Designing an antibody against a bacterial helix-turn-helix protein

The target is a bacterial protein containing a cro/C1-type helix-turn-helix domain.

Target sequence: MVKNIKFDDDLKARLEDPEFKADFDRESNKLEAAIVISQARESAGLTQRDLAAKAGVPQSTVARIERGDNTSFETLGKIATALGKRIKLSLV

The binder is an antibody Fv, starting from: VH: EVQLVQSGAEVKKPGESLKISCKGSGYTFTDYSIGWVRQMPGKGLEWMGIIYPDDSDIRYSPSFQGQVTISADKSISTAYLQWSSLKASDTAMYYCARSHDDGMALAFWGQGTLVTVSS VL: DIQMTQSPSSLSASVGDRVTITCRASQSVSSSLNWYQQKPGKAPKLLIYAASNLESGVPSRFSGSGSGTDFTLTISSLQPEDFATYYCQQSRSYPFTFGQGTKVEVK

Here is the predicted structure of the unmutated complex.
């Protein structure tokens, strides 16, 4: 039985579990960073290799970040600088 | 020119150890990942795992976790695939491949290393 | 693990035919879908990366389309050198699984 409504209801129920919510929030944070970097890079017309070269990091580091893997704040800073951007931190 | 050169074919007996190599040239070895792919005789391609040589991050397919060891020596631009005790079912062609400039597609492939394990 | 299912498993075709091979993922891989060609005794060769991008040096008769779970490789006019086995692979989530392959044979 596959419906978007049932999936959303199941997710809402699982989020009431504090351990599940904490895991979900951590993964959501990684995904947000991945999306922001990917969109900024694509908007600049750069390949991952191009961005990596400008940022002084391995191409595989950019690839891992854009797939949602862990990274350091220092690495994100190098990438933001290479994109002509600055990181703005907000806690919500 | 990006090249991946693998070590030569191996004929081994069950229970023997083996370490095969994949030497990268024509690029900065630590900038890209190396994946390993198995192909059993007459069968399709199987993703075994990947190594990121810059920080030695290694990820295995669950099918191969604990069955092989992936490693690299970045001082000589070489990745390795290793068995501590070969089985006849390890008979296969083994490829290494380097990631693409844009994403994780396997863009450059070694020539393959045929491993034959028989009594 | 994300299962990749190719269709058909094999097909017979003549030079000049339009060939379509499909690949279905058991869950979304977004556009992280790659296509490879392999000829007997040779290493695989990348054809298409990120669903629709043609790899350098690959003839323009090859094209890829799709996103999410359903993907298609098309050869617009089959050439003699295109008789081979074709594999899809997702590279979104570990393990980066391959489809079972599609063998394109001469009719």

The site is largely helical and polar, with Arg41, Arg49, Arg64 and Arg67 supplying positive charge around Thr47, Gln48, Pro58, Gln59, Ser60 and Ala63. Target residues carry no prefix, while H: and L: mark the antibody's heavy and light chains, each numbered sequentially.

All structures and binding outcomes here are computational estimates, and none has been measured. Each variant is built from and compared with the reference, the best design so far, initially the starting antibody.

1. Problem: What happens with tyrosine in place of H:Asp31 and serine in place of both H:Asp102 and H:Gly103? Solution: The combination is predicted to impair binding greatly. In the reference, H:Asp31 lies against Pro58, and H:Asp102 in CDR-H3 forms a salt bridge with Arg41, which neutral serine cannot do. The variant has no reliable placement, so the cause remains uncertain.

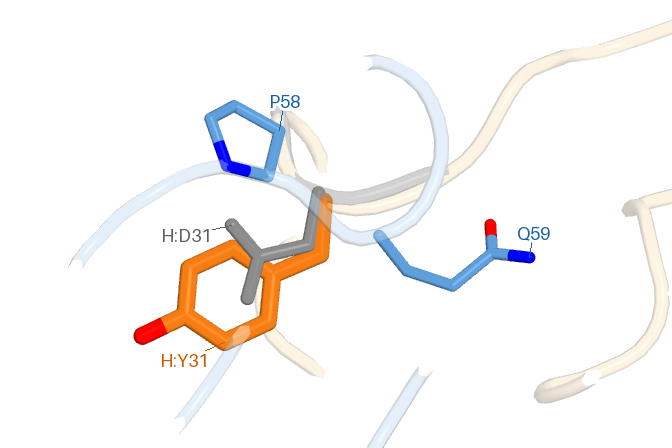
Tyrosine in place of H:Asp31 near Pro58 and Gln59, overlaid on the reference pose, with the old side chain gray, the new orange and target residues blue. Only one of the repeated predictions is pictured each time, with dashes for its possible hydrogen bonds; the text counts only contacts that most of the models share.

2. Problem: How does the antibody fare with glutamine in place of H:Tyr52, tyrosine in place of H:Asp102 and valine in place of H:Gly103? Solution: The modelled interface deteriorates sharply. The changes remove the CDR-H2 ring resting against Ser60 and Arg64 and the charge facing Arg41. Branched valine may also crowd a backbone that hydrogen-bonds to Gln48 and Gln59, though no dependable pose confirms this.

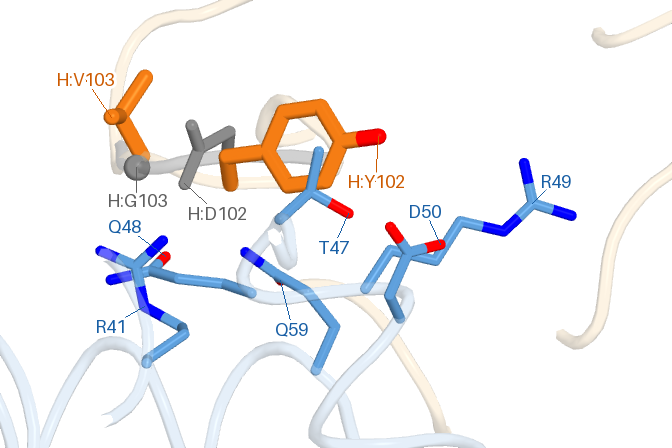
Tyrosine and valine in place of H:Asp102 and H:Gly103, overlaid on the reference pose near Arg41, Gln48 and Gln59.

3. Problem: What follows from leucine in place of H:Tyr32, glutamine in place of H:Asp55 and tyrosine in place of L:Phe96? Solution: A large loss is predicted. The original rings touch Gln59 and Arg67 respectively, while H:Asp55 pairs with Arg64. Neutralizing that acid and altering both rings may weaken the fit, but the new contacts are unresolved.

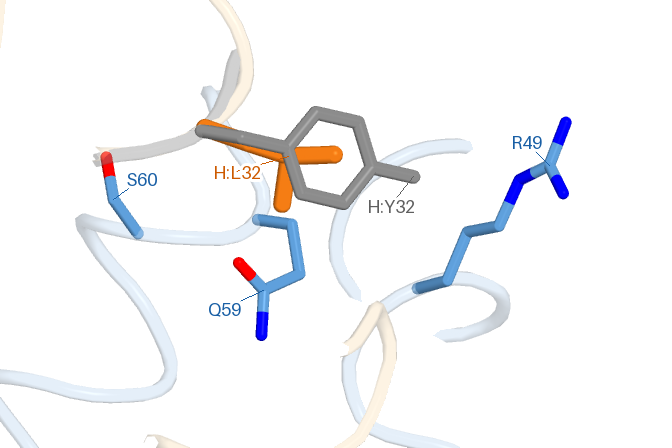
Leucine in place of H:Tyr32, overlaid on the reference pose near Arg49, Gln59 and Ser60.

4. Problem: What is the effect of serine in place of H:Gly103, glutamate in place of H:Met104 and aspartate in place of L:Ser91? Solution: The modelled interface improves greatly, and this variant becomes the reference. Methionine touched Ala63; glutamate keeps that contact while adding packing and a salt bridge with Arg67. This charge pairing plausibly helps, although no replacement is tested alone. H:Ser103 retains the backbone hydrogen bond to Gln48 but not to Gln59, and L:Asp91, like the serine before it, only grazes Arg67. Elsewhere, L:Arg92 gains a hydrogen bond to the Arg67 backbone, and H:Asp54 loses its salt bridge with Arg64.

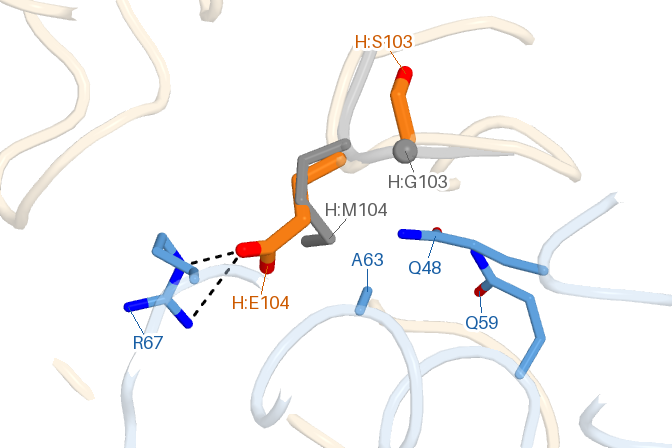
Glutamate and serine in place of H:Met104 and H:Gly103, beside Gln48, Gln59, Ala63 and Arg67.

5. Problem: What comes of glycine in place of H:Asp101, glutamine in place of H:Ser103 and aspartate in place of H:Glu104? Solution: Predicted binding falls steeply, with no credible pose. Glycine lacks the side chain that pairs with Arg49. Glutamine adds bulk near Gln48, and the shorter acid at H:104 may struggle to reach Arg67.

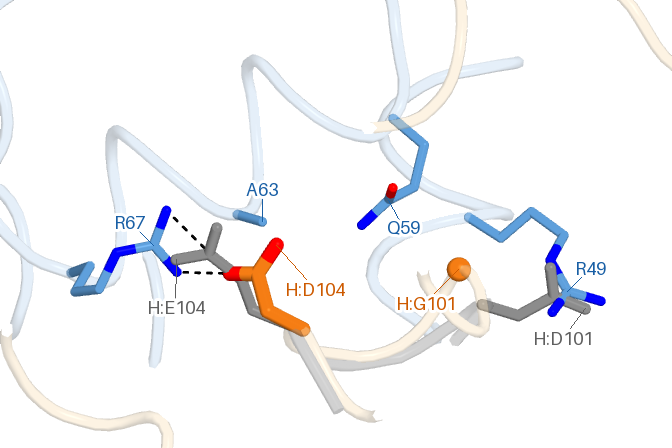
Glycine and aspartate in place of H:Asp101 and H:Glu104, with Arg49, Gln59, Ala63 and Arg67.

6. Problem: How does binding respond to leucine in place of H:Thr30, aspartate in place of L:Arg92 and glutamine in place of L:Phe96? Solution: The result is a large predicted loss. H:Thr30 only brushes Pro58, but the two CDR-L3 residues engage Arg67 through a hydrogen bond and ring packing. Aspartate cannot donate that bond and glutamine has no ring, possible explanations that the uncertain pose leaves open.

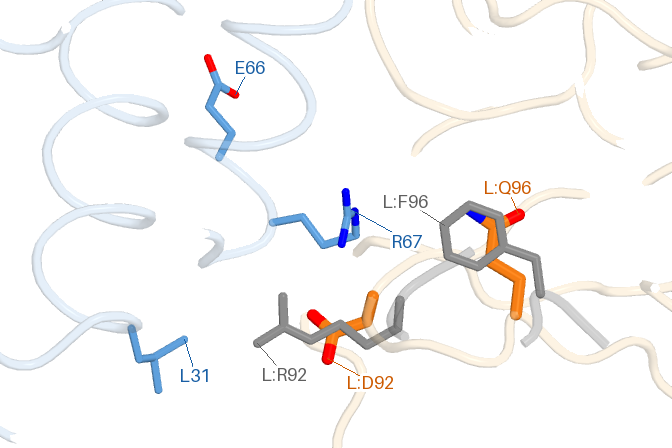
Aspartate and glutamine in place of L:Arg92 and L:Phe96, with Leu31, Glu66 and Arg67.

7. Problem: What happens with aspartate in place of H:Tyr52, histidine in place of H:Asp102 and asparagine in place of L:Tyr94? Solution: The modelled interface deteriorates severely. Both tyrosines hydrogen-bond to Arg67 in the reference, and shorter side chains probably lack their reach and packing surface. Histidine also removes the negative charge beside Arg41. No convincing arrangement emerges.

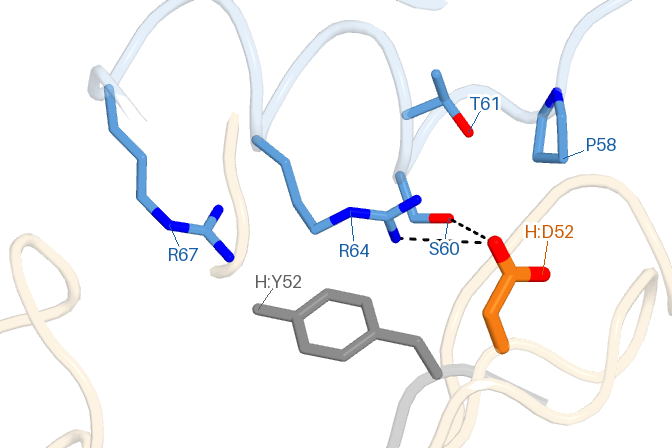
Aspartate in place of H:Tyr52, near Ser60, Arg64 and Arg67.

8. Problem: What does glutamate do in place of each of H:Asp101, H:Asp102 and L:Arg92? Solution: Together these are predicted to impair binding strongly, leaving the pose undetermined. The heavy-chain acids keep their charge, but an extra methylene could misalign them with Arg49 and Arg41. Losing the L:Arg92 bond to the Arg67 backbone could equally be responsible.

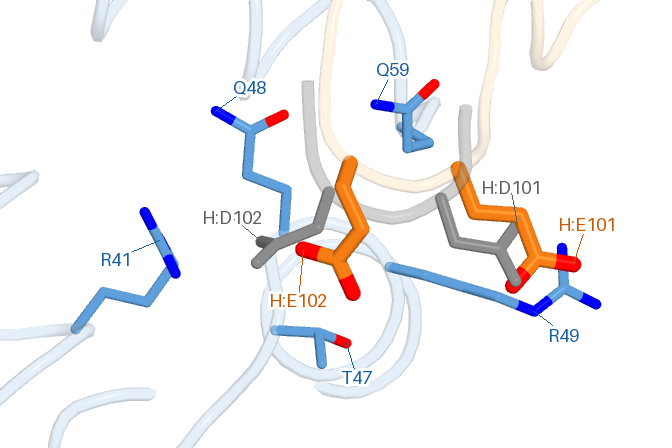
Glutamates in place of H:Asp101 and H:Asp102, with Arg41, Thr47, Gln48 and Arg49.

9. Problem: How does the design fare with phenylalanine in place of H:Tyr52, isoleucine in place of H:Pro53 and tyrosine in place of L:Arg92? Solution: A heavy loss is predicted. Phenylalanine keeps the ring but lacks the hydroxyl for bonding to Arg67, whose backbone also loses its arginine partner. H:Pro53 makes no consistent target contact but may shape CDR-H2. Without a trustworthy pose, these explanations stay tentative.

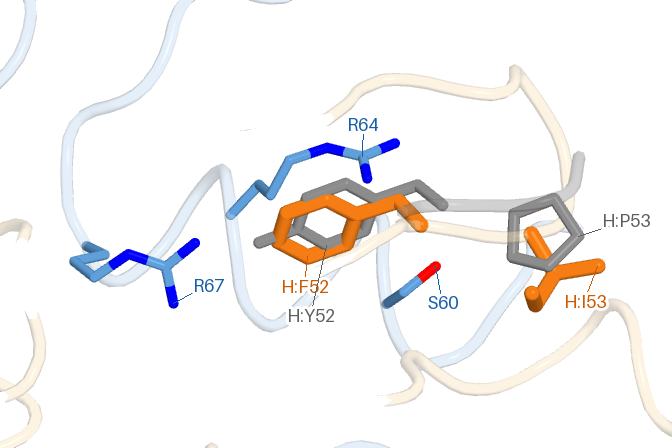
Phenylalanine and isoleucine in place of H:Tyr52 and H:Pro53, near Ser60, Arg64 and Arg67.

10. Problem: What results from isoleucine in place of H:Tyr52, tyrosine in place of H:Asp54 and alanine in place of H:Asp102? Solution: Expected binding drops sharply, and the antibody finds no settled position. Alanine can reproduce neither the Arg41 salt bridge nor the hydrogen bond to the Gln48 backbone. CDR-H2 may also fit poorly, losing a ring against Ser60 and Arg64 while gaining bulk beside Pro58.

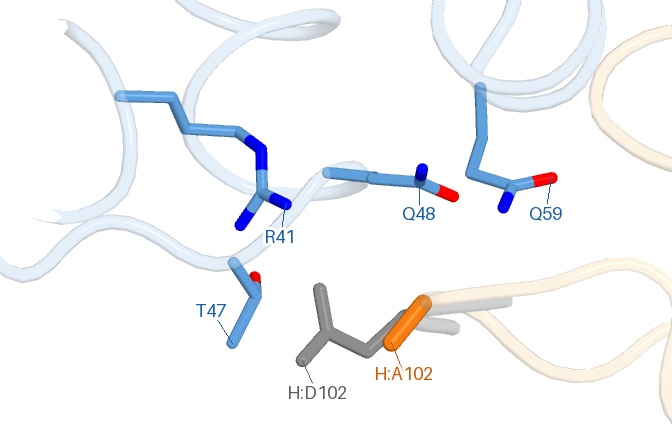
Alanine in place of H:Asp102, overlaid on the reference pose near Arg41, Thr47 and Gln48.

11. Problem: What is the outcome with asparagine in place of H:Tyr52, threonine in place of H:Asp102 and alanine in place of L:Tyr94? Solution: The modelled interface is much poorer. Threonine can hydrogen-bond but offers Arg41 no countercharge, and both tyrosines contacting Arg67 are gone. These losses may add up, although the variant's own contacts cannot be established.

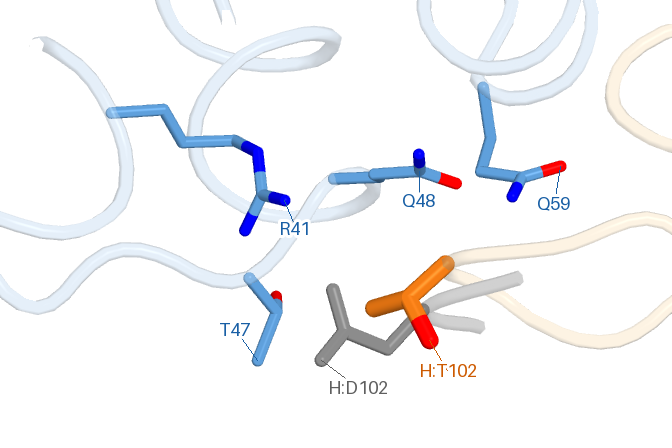
Threonine in place of H:Asp102, overlaid on the reference pose near Arg41, Thr47 and Gln48.

12. Problem: What follows from threonine in place of H:Tyr32, asparagine in place of H:Asp102 and glutamate in place of L:Tyr94? Solution: These replacements bring a large predicted loss and no dependable pose. Asparagine resembles aspartate in shape but cannot form its salt bridge with Arg41. The rings against Gln59 and Arg67 disappear too, so charge alone cannot be blamed.

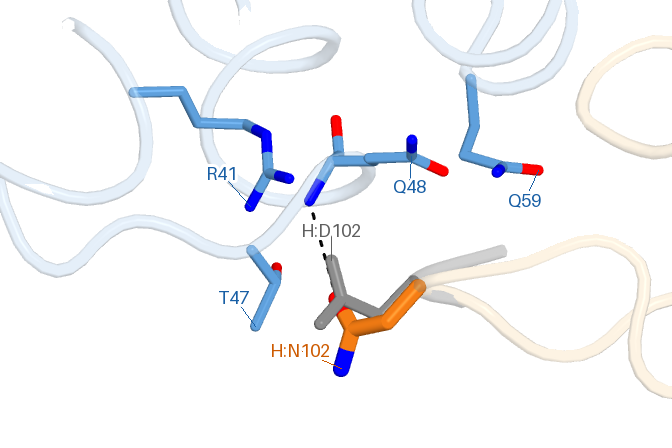
Asparagine in place of H:Asp102, with Arg41, Thr47, Gln48 and Gln59.

13. Problem: What happens with histidine in place of H:Asp31, aspartate in place of H:Tyr52 and methionine in place of H:Asp54? Solution: The modelled interface deteriorates markedly. H:Asp31 bonds to Gln59 and Ser60 through its backbone, which histidine could in principle preserve. Losing the tyrosine's contacts or disturbing the fit of H:54 against Pro58 may matter more, but the placement is too uncertain to tell.

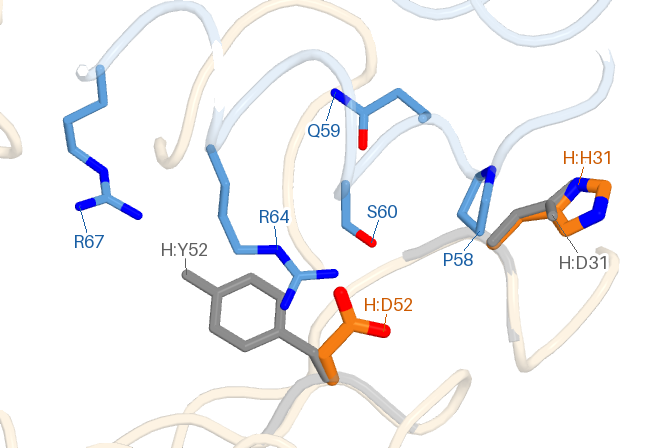
Aspartate and histidine in place of H:Tyr52 and H:Asp31, overlaid on the reference pose near Gln59, Ser60, Arg64 and Arg67.

14. Problem: How does binding respond to tryptophan in place of H:Asp101, leucine in place of H:Ser103 and aspartate in place of H:Glu104? Solution: It is predicted to weaken greatly. Tryptophan removes the charge paired with Arg49, leucine may crowd Gln48, and aspartate shortens the reach toward Arg67. No reliable structure distinguishes these possibilities.

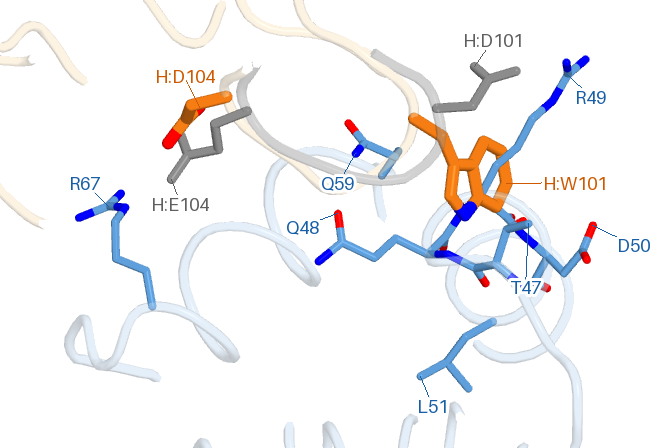
Tryptophan and aspartate in place of H:Asp101 and H:Glu104, overlaid on the reference pose near Arg49, Gln59 and Arg67.

15. Problem: What comes of valine in place of H:Asp57, threonine in place of L:Ser30 and lysine in place of L:Asn53? Solution: There is a predicted gain, and this variant becomes the reference. Valine gives up a salt bridge with Arg64 and only skims that residue. Neither side chain at L:30 makes lasting contact, while L:Lys53 just reaches Glu42, unlike the asparagine. H:Asp101 also loses its backbone bond to Gln59, and H:Glu104 its packing against Arg67. These contacts do not explain the gain.

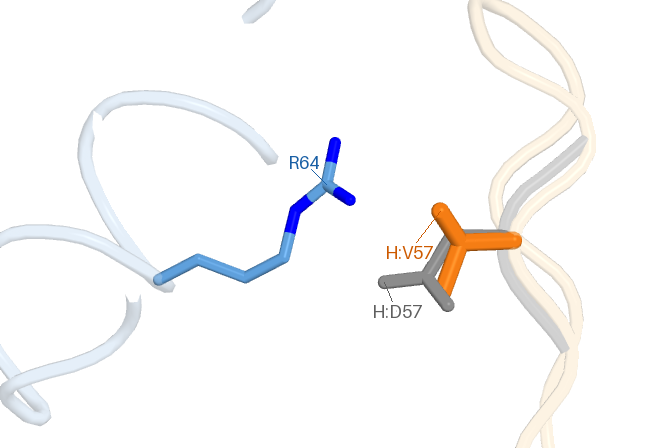
Valine in place of H:Asp57, beside Arg64.

The best design combines the replacements of variants 4 and 15. It is predicted to bind far better than the starting antibody, with moderate confidence in the modelled interface.

Final sequences: VH: EVQLVQSGAEVKKPGESLKISCKGSGYTFTDYSIGWVRQMPGKGLEWMGIIYPDDSVIRYSPSFQGQVTISADKSISTAYLQWSSLKASDTAMYYCARSHDDSEALAFWGQGTLVTVSS VL: DIQMTQSPSSLSASVGDRVTITCRASQSVTSSLNWYQQKPGKAPKLLIYAASKLESGVPSRFSGSGSGTDFTLTISSLQPEDFATYYCQQDRSYPFTFGQGTKVEVK

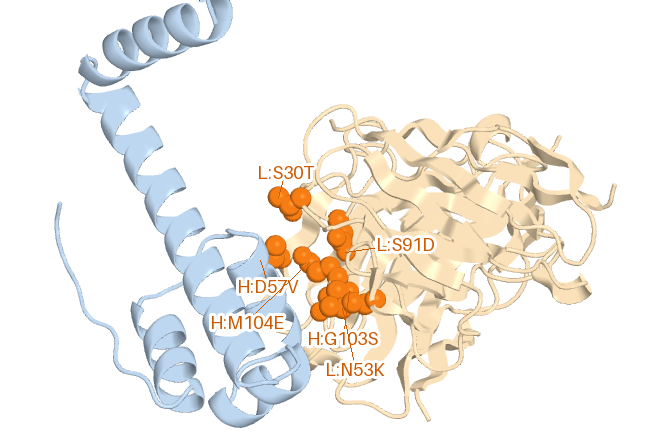
The final complex, with the target pale blue, the binder pale orange and side chains differing from the start as orange spheres.

The predictions favor acids positioned to meet the target's arginines: H:Asp101 at Arg49, H:Asp102 at Arg41, H:Glu104 at Arg67 and H:Asp55 at Arg64. Not every acid is needed, since H:57 accepts valine. They also favor aromatic packing, with H:Tyr32 against Gln59, H:Tyr52 against Ser60 and Arg64, and L:Tyr94 and L:Phe96 against Arg67. Hydrogen bonds from H:Tyr52, L:Tyr94 and L:Arg92 further engage Arg67. The backbones of H:Asp31, H:His100 and H:Ser103 anchor Gln59, and a small residue appears to suit H:103.

Because replacements always come in groups, these preferences remain inferences. The predictions argue against neutralizing or resizing the acids at H:101, H:102 and H:104, adding bulk at H:103, or replacing the rings and L:Arg92 around Arg67.